# Side-chain swaps in a minibinder against a TonB domain protein

The starting design is a 67-residue minibinder that lays one strand alongside a strand of its target, a TonB C-terminal domain-containing protein from Methylobacterium.

Target sequence: MTNRSIHSLRASVTRALGGLVVICALNSQALGQNERKSFVSMSEYKSTLAKTLAFRLNNTGYRYPFGGTVLLVFVVNRSGVVEKAEIKQTSGSRYLDTLALDLVRPGTSFLPFPDGSPVKNLMATAPLHFRPRH

Starting design: MTREELRELLEEWDEAGFGGVPIYRRSSDDEVSYVLMIPEDASEEERARFFRLAELAYEVIREEAAE

Computed backbone of the complex, before any changes:
């Protein structure tokens, strides 16, 4: 399944849980849809977090004549706050590595998790590519 | 491994419910190609797979940028 839309309904979840509960499909299917919206909301949260990071990266006003790629690892808590971050793979440039870490330094704020999420913390990895800028 | 092959692998990962959002852009802008996300308290097996995918994504992006 390649549909990334919420309306694609992560069909596996619905089908697995509902099994189209063909046996008791009646009202349970309607209720399952509501519960599914909550599940998809965490999926939408992850998408929003990733887009926010990309937006922030593209709004960095750095100048550096060489490009590089950094692999970040960071942890976000339920309030949307970064608790820790580190470089998993260096770009080879201390300057670019520092720029990357500044985007996710502890205390950096993203949106909080959706209400009712069972997840305490999310661990995220992101490869950041910095283009040359003069 | 090509960026298309990586994208397909990451889509399978997302369909399995592990999360992550492919943000692929080929442009002159700086970019975040993929952000993989997993519960911090996931099993050792899931975390190992998570980091393996993260390293693969990193290598693909780095190799394309070196082109």
């Amino acid at each position: 399944m390649t549909n990334r839309s919420i309306h694609s309904l992560r069909a596996s979840v619905t089908r697995a849980l509902g099994g189209l509960v063909v046996i008791c499909a009646l009202n349970s299917q309607a209720l399952g849809q509501n519960e599914r919206k909550s599940f998809v909301s965490m999926s939408e949260y992850k998408s929003t977090l990733a887009k926010t990071l990309a937006f922030r990266l593209n709004n960095t006003g750095y100048r550096y004549p060489f490009g590089g790629t950094v692999l970040l690892v960071f942890v976000v808590n339920r309030s949307g706050v970064v608790e820790k971050a580190e470089i998993k793979q260096t770009s080879g440039s201390r300057y670019l590595d520092t720029l990357a870490l500044d985007l996710v330094r502890p205390g950096t704020s993203f949106l909080p998790f959706p209400d009712g999420s069972p997840v305490k913390n999310l661990m995220a990895t992101a490869p950041l590519h910095f283009r040359p800028r003069h | 491994m090509t960026r298309e092959e990586l994208r397909e692998l990451l889509e399978e990962w997302d369909e399995a419910g592990f999360g992550g959002v492919p943000i692929y852009r080929r442009s002159s802008d700086d970019e975040v190609s993929y952000v993989l996300m997993i519960p911090e308290d996931a099993s050792e097996e899931e975390r190992a797979r998570f980091f393996r995918l993260a390293e693969l994504a990193y290598e693909v992006i780095r190799e394309e940028a070196a082109e």

In the binder's second strand, L36 and I38 form backbone hydrogen bonds with target T125 and M123, while V32, V35 and M37 reach toward a target helix. The binder's second helix rests on the target's sheet through F50, F51, A54, E55, Y58 and I61.

All structures here are predicted, and the binding outcomes are computed from them rather than measured. Each mutant is built on and compared with the parent sequence, meaning the best design so far. Swaps always refer to the binder.

## Mutant 1: Y58R

Does Y58R improve the modelled fit with the target?

Result: No, predicted binding worsens. On the second helix, tyrosine lies against target T69, V70, L71 and Q89 and hydrogen-bonds to the T90 backbone. Arginine offers only a hydrogen bond to target Q89, probably a poor substitute for a broad ring covering the sheet.

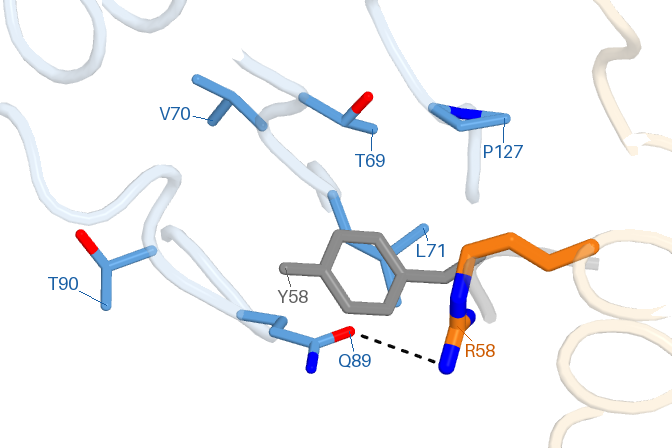
Y58R beside target T69, L71, Q89 and T90, with the old side chain gray, the new one orange and target residues blue. Here and below, any dashes link polar atoms that lie close in one sampled model; some don't hold up in repeat predictions, and the text doesn't count them.

## Mutant 2: V21Y and M37F

Relative to the parent sequence, is the V21Y and M37F mutant predicted to be a tighter or a looser binder?

Result: Tighter, in the prediction. On the second strand, F37 keeps methionine's contacts with target K46, L49 and A124 and adds L122, suggesting that the ring better fills the space between helix and strand. Y21, on the first strand, makes no lasting contact, nor does the valine it replaces, but this mutant cannot separate the swaps. Both carry forward into the new parent sequence.

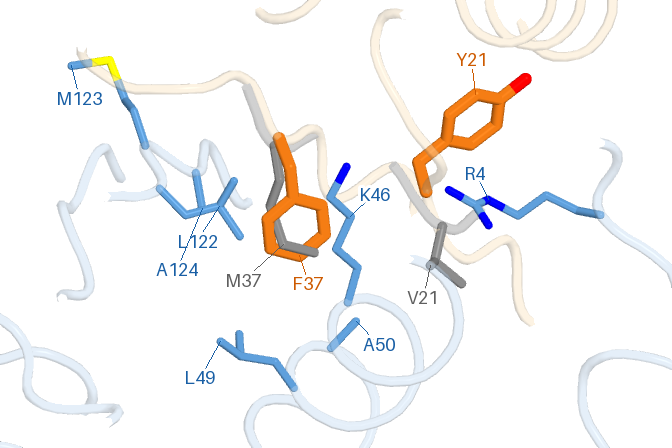
M37F and V21Y, shown with target K46, L49, L122 and A124.

## Mutant 3: F37M and Y58W

Should F37M with Y58W be considered a downgrade from the parent sequence?

Result: Yes, a predicted downgrade. Returning to methionine gives up target L122. Tryptophan covers tyrosine's patch and reaches target P127, but lacks the hydrogen bond to T90. From this pair alone, either swap could be responsible.

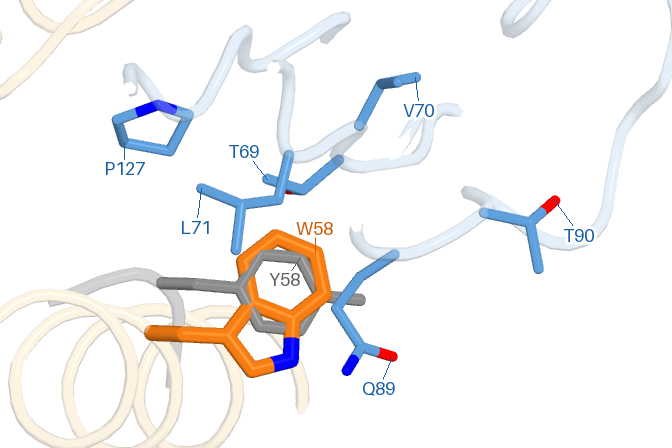
Y58W with target T69, L71, Q89, T90 and P127.

## Mutant 4: R62I

What is the binding outcome of R62I?

Result: A predicted reduction. Both side chains touch target T69 from the second helix, so the local contact does not explain it. Farther away, binder D30 loses target L57 and Y62, while E31 picks up target L57 and N58.

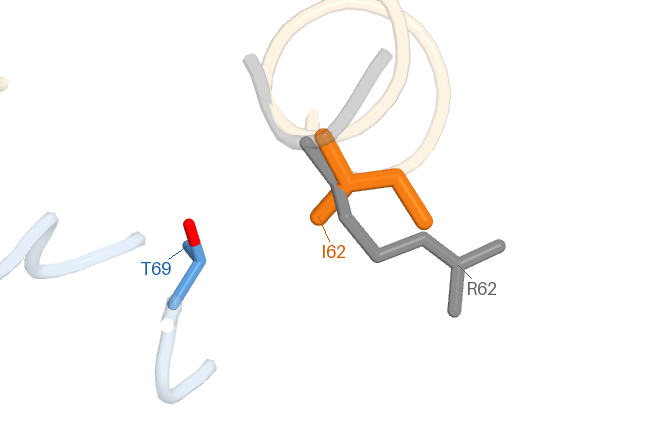
R62I beside target T69.

## Mutant 5: E31M and F51M

Do E31M and F51M make this a better or a worse binder?

Result: Neither; predicted binding stays comparable. Binder loop position 31 bonds to target H129 through its backbone, which methionine can also do. On the second helix, M51 keeps target K88 and T125 but loses V73 and M123, at no evident net cost. Neither swap is kept.

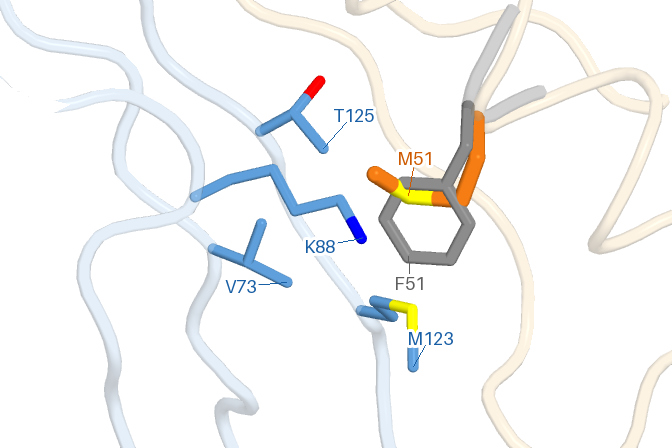
F51M among target V73, K88, M123 and T125.

## Mutant 6: P39L and F51Y

Are P39L and F51Y predicted to strengthen or weaken binding?

Result: They are predicted to weaken it. L39, on the second strand, still touches target V119. Y51 loses target M123 and T125, and binder E55 lets go of target Q89. The added hydroxyl may suit this largely nonpolar patch poorly, though losing the proline could matter too.

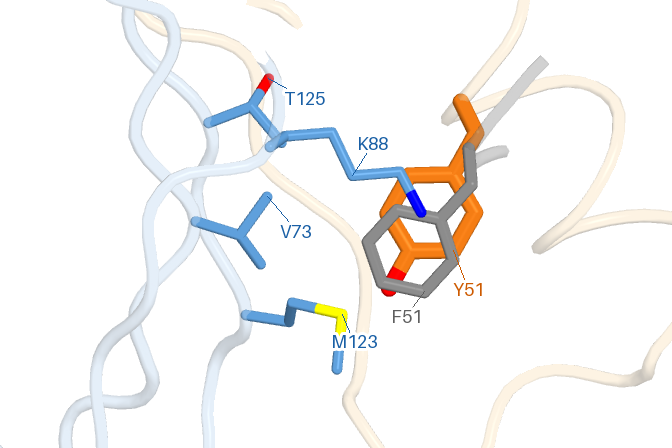
F51Y among target V73, K88, M123 and T125.

## Mutant 7: E55P and A65S

Do E55P and A65S improve complementarity at the interface?

Result: No, predicted binding worsens sharply, and the mutant cannot be placed reliably on the target. In the parent sequence, E55 hydrogen-bonds to target Q89 and A65 touches target H129. Proline lacks the backbone NH that a helix needs and may distort the second helix, but its effect is not isolated from serine's.

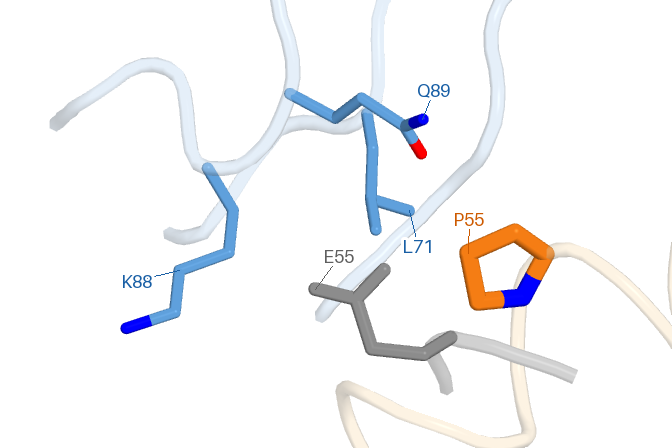
E55P with target L71, K88 and Q89.

## Mutant 8: F37E

Is the F37E mutant a tighter or a looser binder than the parent sequence?

Result: It is predicted to be far looser, with no dependable binding arrangement. Phenylalanine sits among target K46, L49, L122 and A124. Burying a carboxylate in these mostly hydrophobic surroundings probably costs more than the nearby lysine can repay.

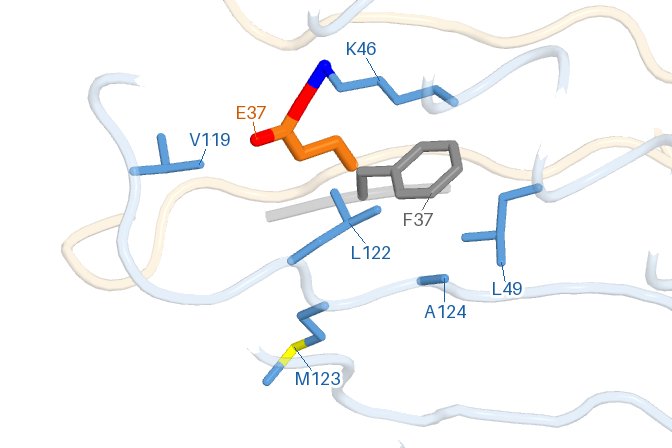
F37E with target K46, L49, L122 and A124.

## Mutant 9: D29Y and A65P

Does D29Y with A65P count as a downgrade?

Result: Yes, the computed binding is weaker. Binder loop position 29 trades target R131 for N58 and R133. P65 gives up alanine's contact with target H129, and binder E55 loses target Q89. Proline may unsettle the end of the helix, although either swap could carry the cost.

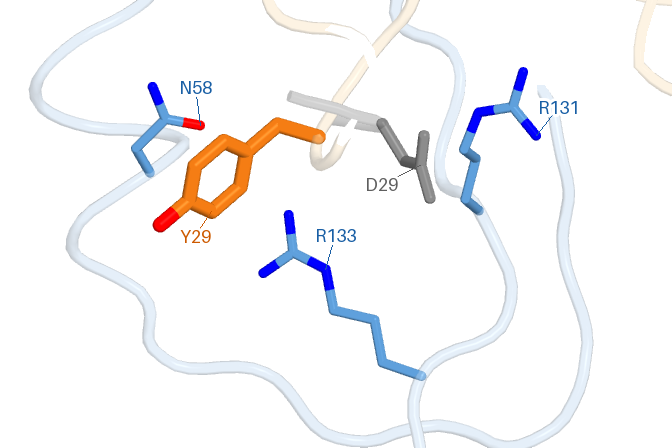
D29Y with target N58, R131 and R133.

## Mutant 10: P22A and F37H

What happens to binding with P22A and F37H?

Result: A large predicted reduction, leaving the binder's placement uncertain. In the parent sequence, P22 on the first strand touches target S47. Histidine keeps a ring at binder position 37 but is much more polar than phenylalanine. That fits the hydrophobic preference suggested by F37E, though P22A may contribute.

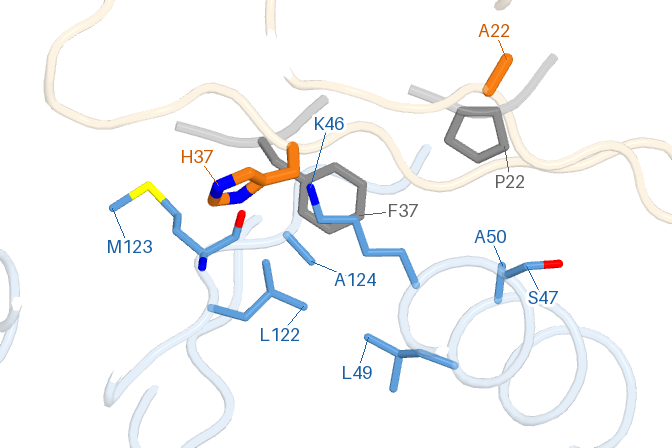
F37H and P22A with target K46, S47, L49, L122 and A124.

## Mutant 11: I61M

Does I61M turn the design into a better or a worse binder?

Result: Neither; it is expected to bind comparably. From the second helix, the longer methionine reaches beyond target P127 to L128 and H129, while binder D30 loses target L57 and Y62. The gains and losses may cancel, and isoleucine stays.

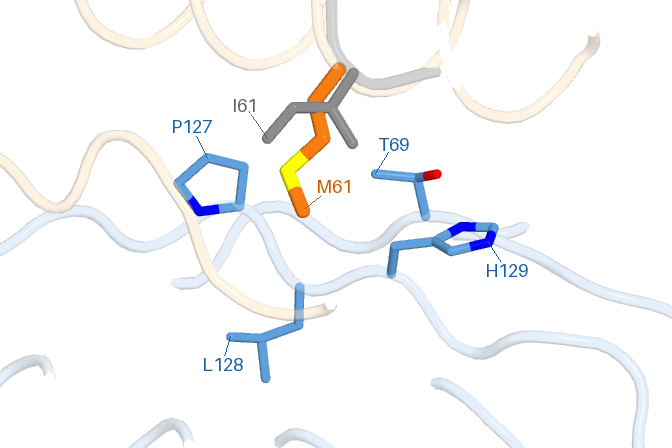
I61M beside target P127, L128 and H129.

## Mutant 12: E15A

Is E15A predicted to strengthen or weaken binding?

Result: Neither; predicted binding stays about the same. Neither side chain at this first-helix position touches the target consistently, which probably explains the indifference. The parent sequence is unchanged.

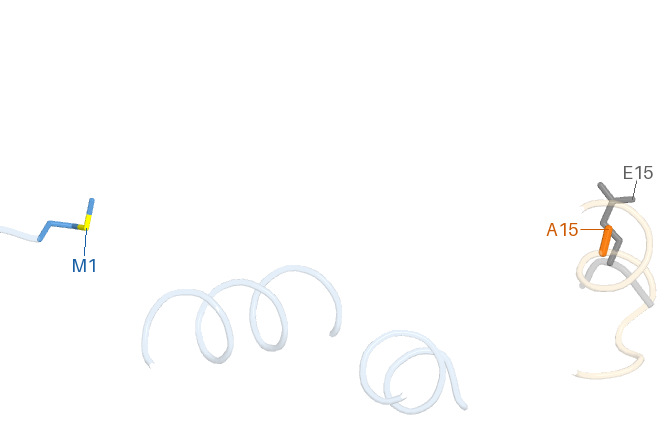
E15A, shown with target M1.

## Mutant 13: F18L and R62K

Do F18L and R62K improve the fit with the target?

Result: No, predicted binding is essentially unchanged. Binder loop residue F18 only grazes target K46, and leucine makes no lasting contact. K62 keeps target T69. Set beside R62I, this hints that position 62 prefers a long, positively charged side chain. Neither swap carries forward.

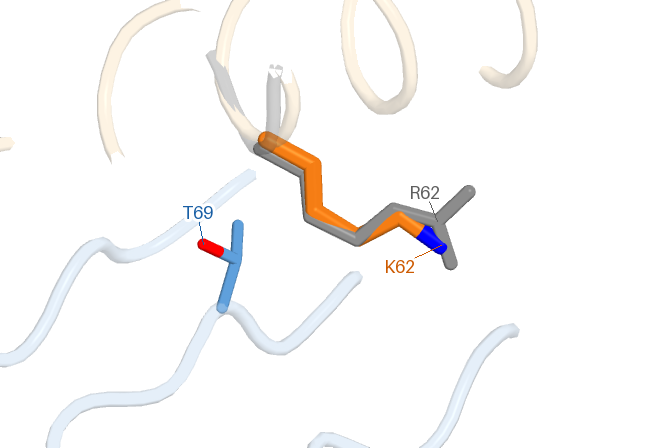
R62K beside target T69.

## Mutant 14: Y58W

Relative to the parent sequence, is the Y58W mutant tighter or looser?

Result: Neither; modelled affinity is about equal. Tryptophan covers target T69, V70, L71 and Q89, and bonds to the backbone of T69 instead of T90. Either large aromatic seems to serve, which points to F37M as the likely liability in mutant 3. Tyrosine stays.

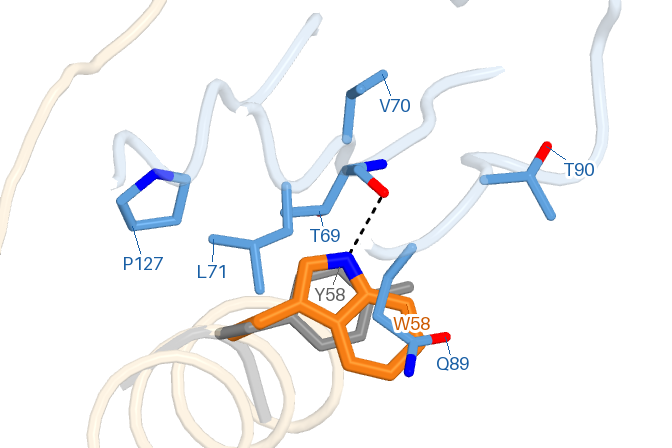
Y58W with target T69, V70, L71, Q89 and T90.

## Mutant 15: A54G

Should A54G be considered a downgrade from the parent sequence?

Result: No, a predicted upgrade. Alanine on the second helix rests against target T125, whereas glycine only brushes L71 and T125. Elsewhere, binder Y21 gains a hydrogen bond to the target S43 backbone and contact with K46, and the backbone of binder F18 bonds to that same lysine. Binder Y24 and D30 lose contacts.

Glycine usually destabilizes helices, but removing the methyl group here may let the binder settle differently against the target. A54G joins V21Y and M37F in the parent sequence.

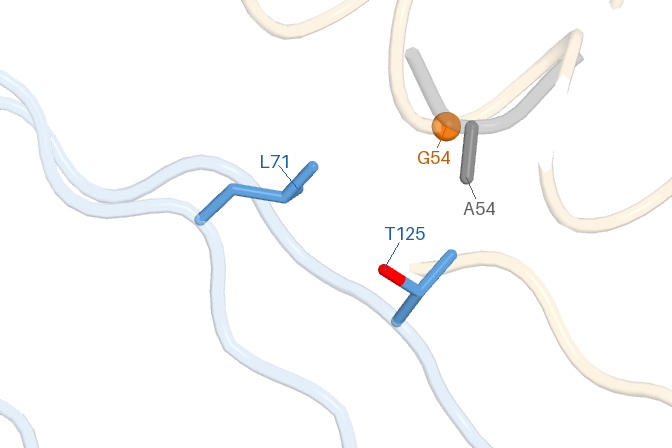
A54G beside target L71 and T125.

## Mutant 16: Y34F

What is the binding outcome of Y34F?

Result: A reduction in predicted binding. Tyrosine on the second strand skims target T125, A126 and P127, while phenylalanine settles against P127. However, binder Y21 loses target S43 and K46, and binder I23 loses target A54. The contacts do not show why removing a hydroxyl has these distant effects.

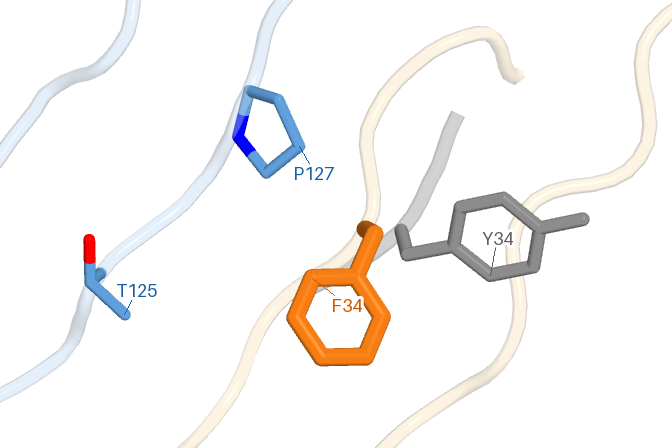
Y34F beside target T125 and P127.

## Mutant 17: Y58R and R62I

Do Y58R and R62I together give a better or a worse binder?

Result: A worse binder, by prediction. R58 hydrogen-bonds to target Q89 and the backbones of T69 and T90, but loses tyrosine's contact with V70. I62 still touches target T69, while binder E55 loses its bond to target Q89. Each swap is also unfavorable alone in an earlier parent sequence, and the new hydrogen bonds apparently do not compensate.

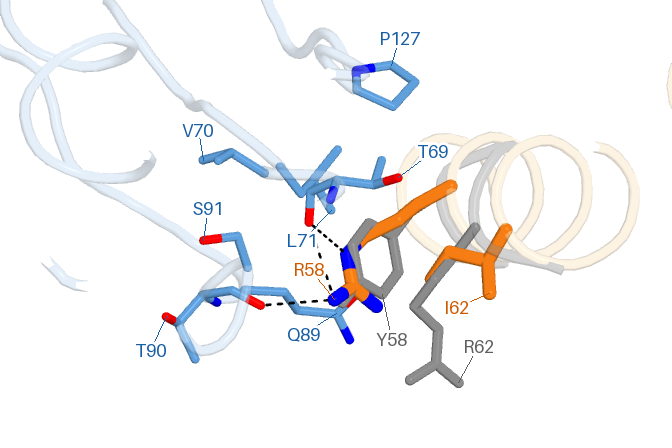
Y58R and R62I with target T69, V70, L71, Q89 and T90.

## Mutant 18: Y58N

Is Y58N predicted to strengthen or weaken binding?

Result: It is predicted to weaken it. Asparagine touches target L71 and P127 and hydrogen-bonds to Q89, but loses T69 and V70, and the binder shifts on the target. As with arginine, polar bonding seems unable to replace an aromatic surface.

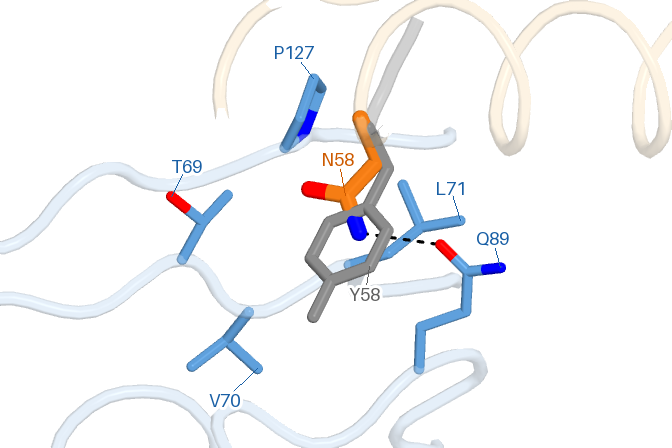
Y58N, with the old binder laid onto the new pose, beside target T69, V70, L71, Q89 and P127.

## Mutant 19: P39R

Does P39R improve complementarity with the target?

Result: No, predicted binding worsens. Proline lightly touches target V119, N121 and L122. Arginine leans on target V119, but binder L36 and A57 lose their packing against target T125 and P127, respectively. Proline's rigidity may help position the strand, which would also fit the mutant containing P39L.

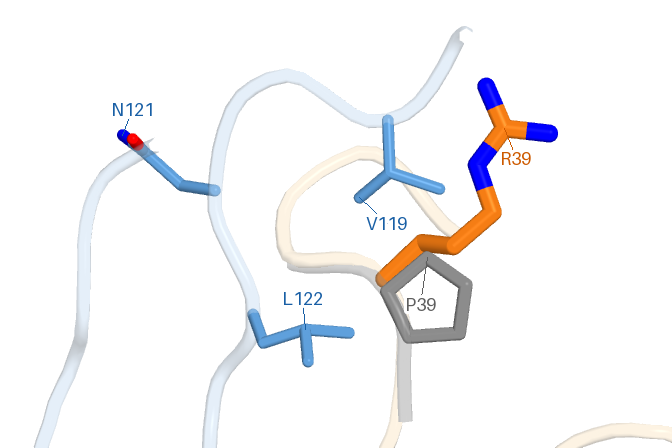
P39R beside target V119, N121 and L122.

## The final design

The best design overall is mutant 15, which carries V21Y, M37F and A54G. It is predicted to bind better than the starting design, and its interface is modelled with confidence.

Final sequence: MTREELRELLEEWDEAGFGGYPIYRRSSDDEVSYVLFIPEDASEEERARFFRLGELAYEVIREEAAE

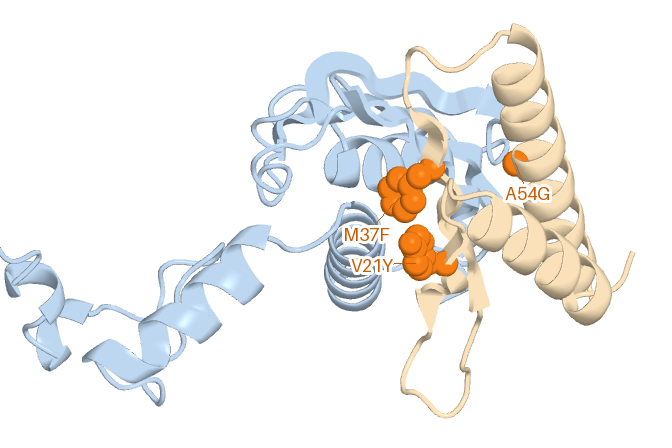
The whole final complex, with the target pale blue, the binder pale orange and the side chains that differ from the start as orange spheres.

## What this target wants from a binder

The predictions favor a binder strand paired with the target's own: L36, I38 and E40 make backbone hydrogen bonds to target T125, M123 and N121, and E40 adds a salt bridge to target K84. Along that strand, position 37 calls for a large hydrophobic side chain between target L49, L122 and A124, with phenylalanine the best of those tried. Binder Y34 and P39 are worth keeping despite their light contacts.

On the second helix, the predictions favor tyrosine or tryptophan at 58 over target T69, V70, L71 and Q89, glycine over alanine at 54, and arginine or probably lysine at 62. Binder F50, F51 and I61 supply hydrophobic cover, with methionine apparently tolerated at 51 and 61, and E55 bonds to target Q89. Binder Y21 reaches target S43 and K46 in the final design, though its own contribution is untested.

The predictions argue most strongly against a negative charge at binder position 37, and also against arginine or asparagine at 58, isoleucine at 62, phenylalanine at 34 and arginine at 39. Histidine at 37, tyrosine at 51 and prolines in the second helix look risky too, although each appears only alongside another swap.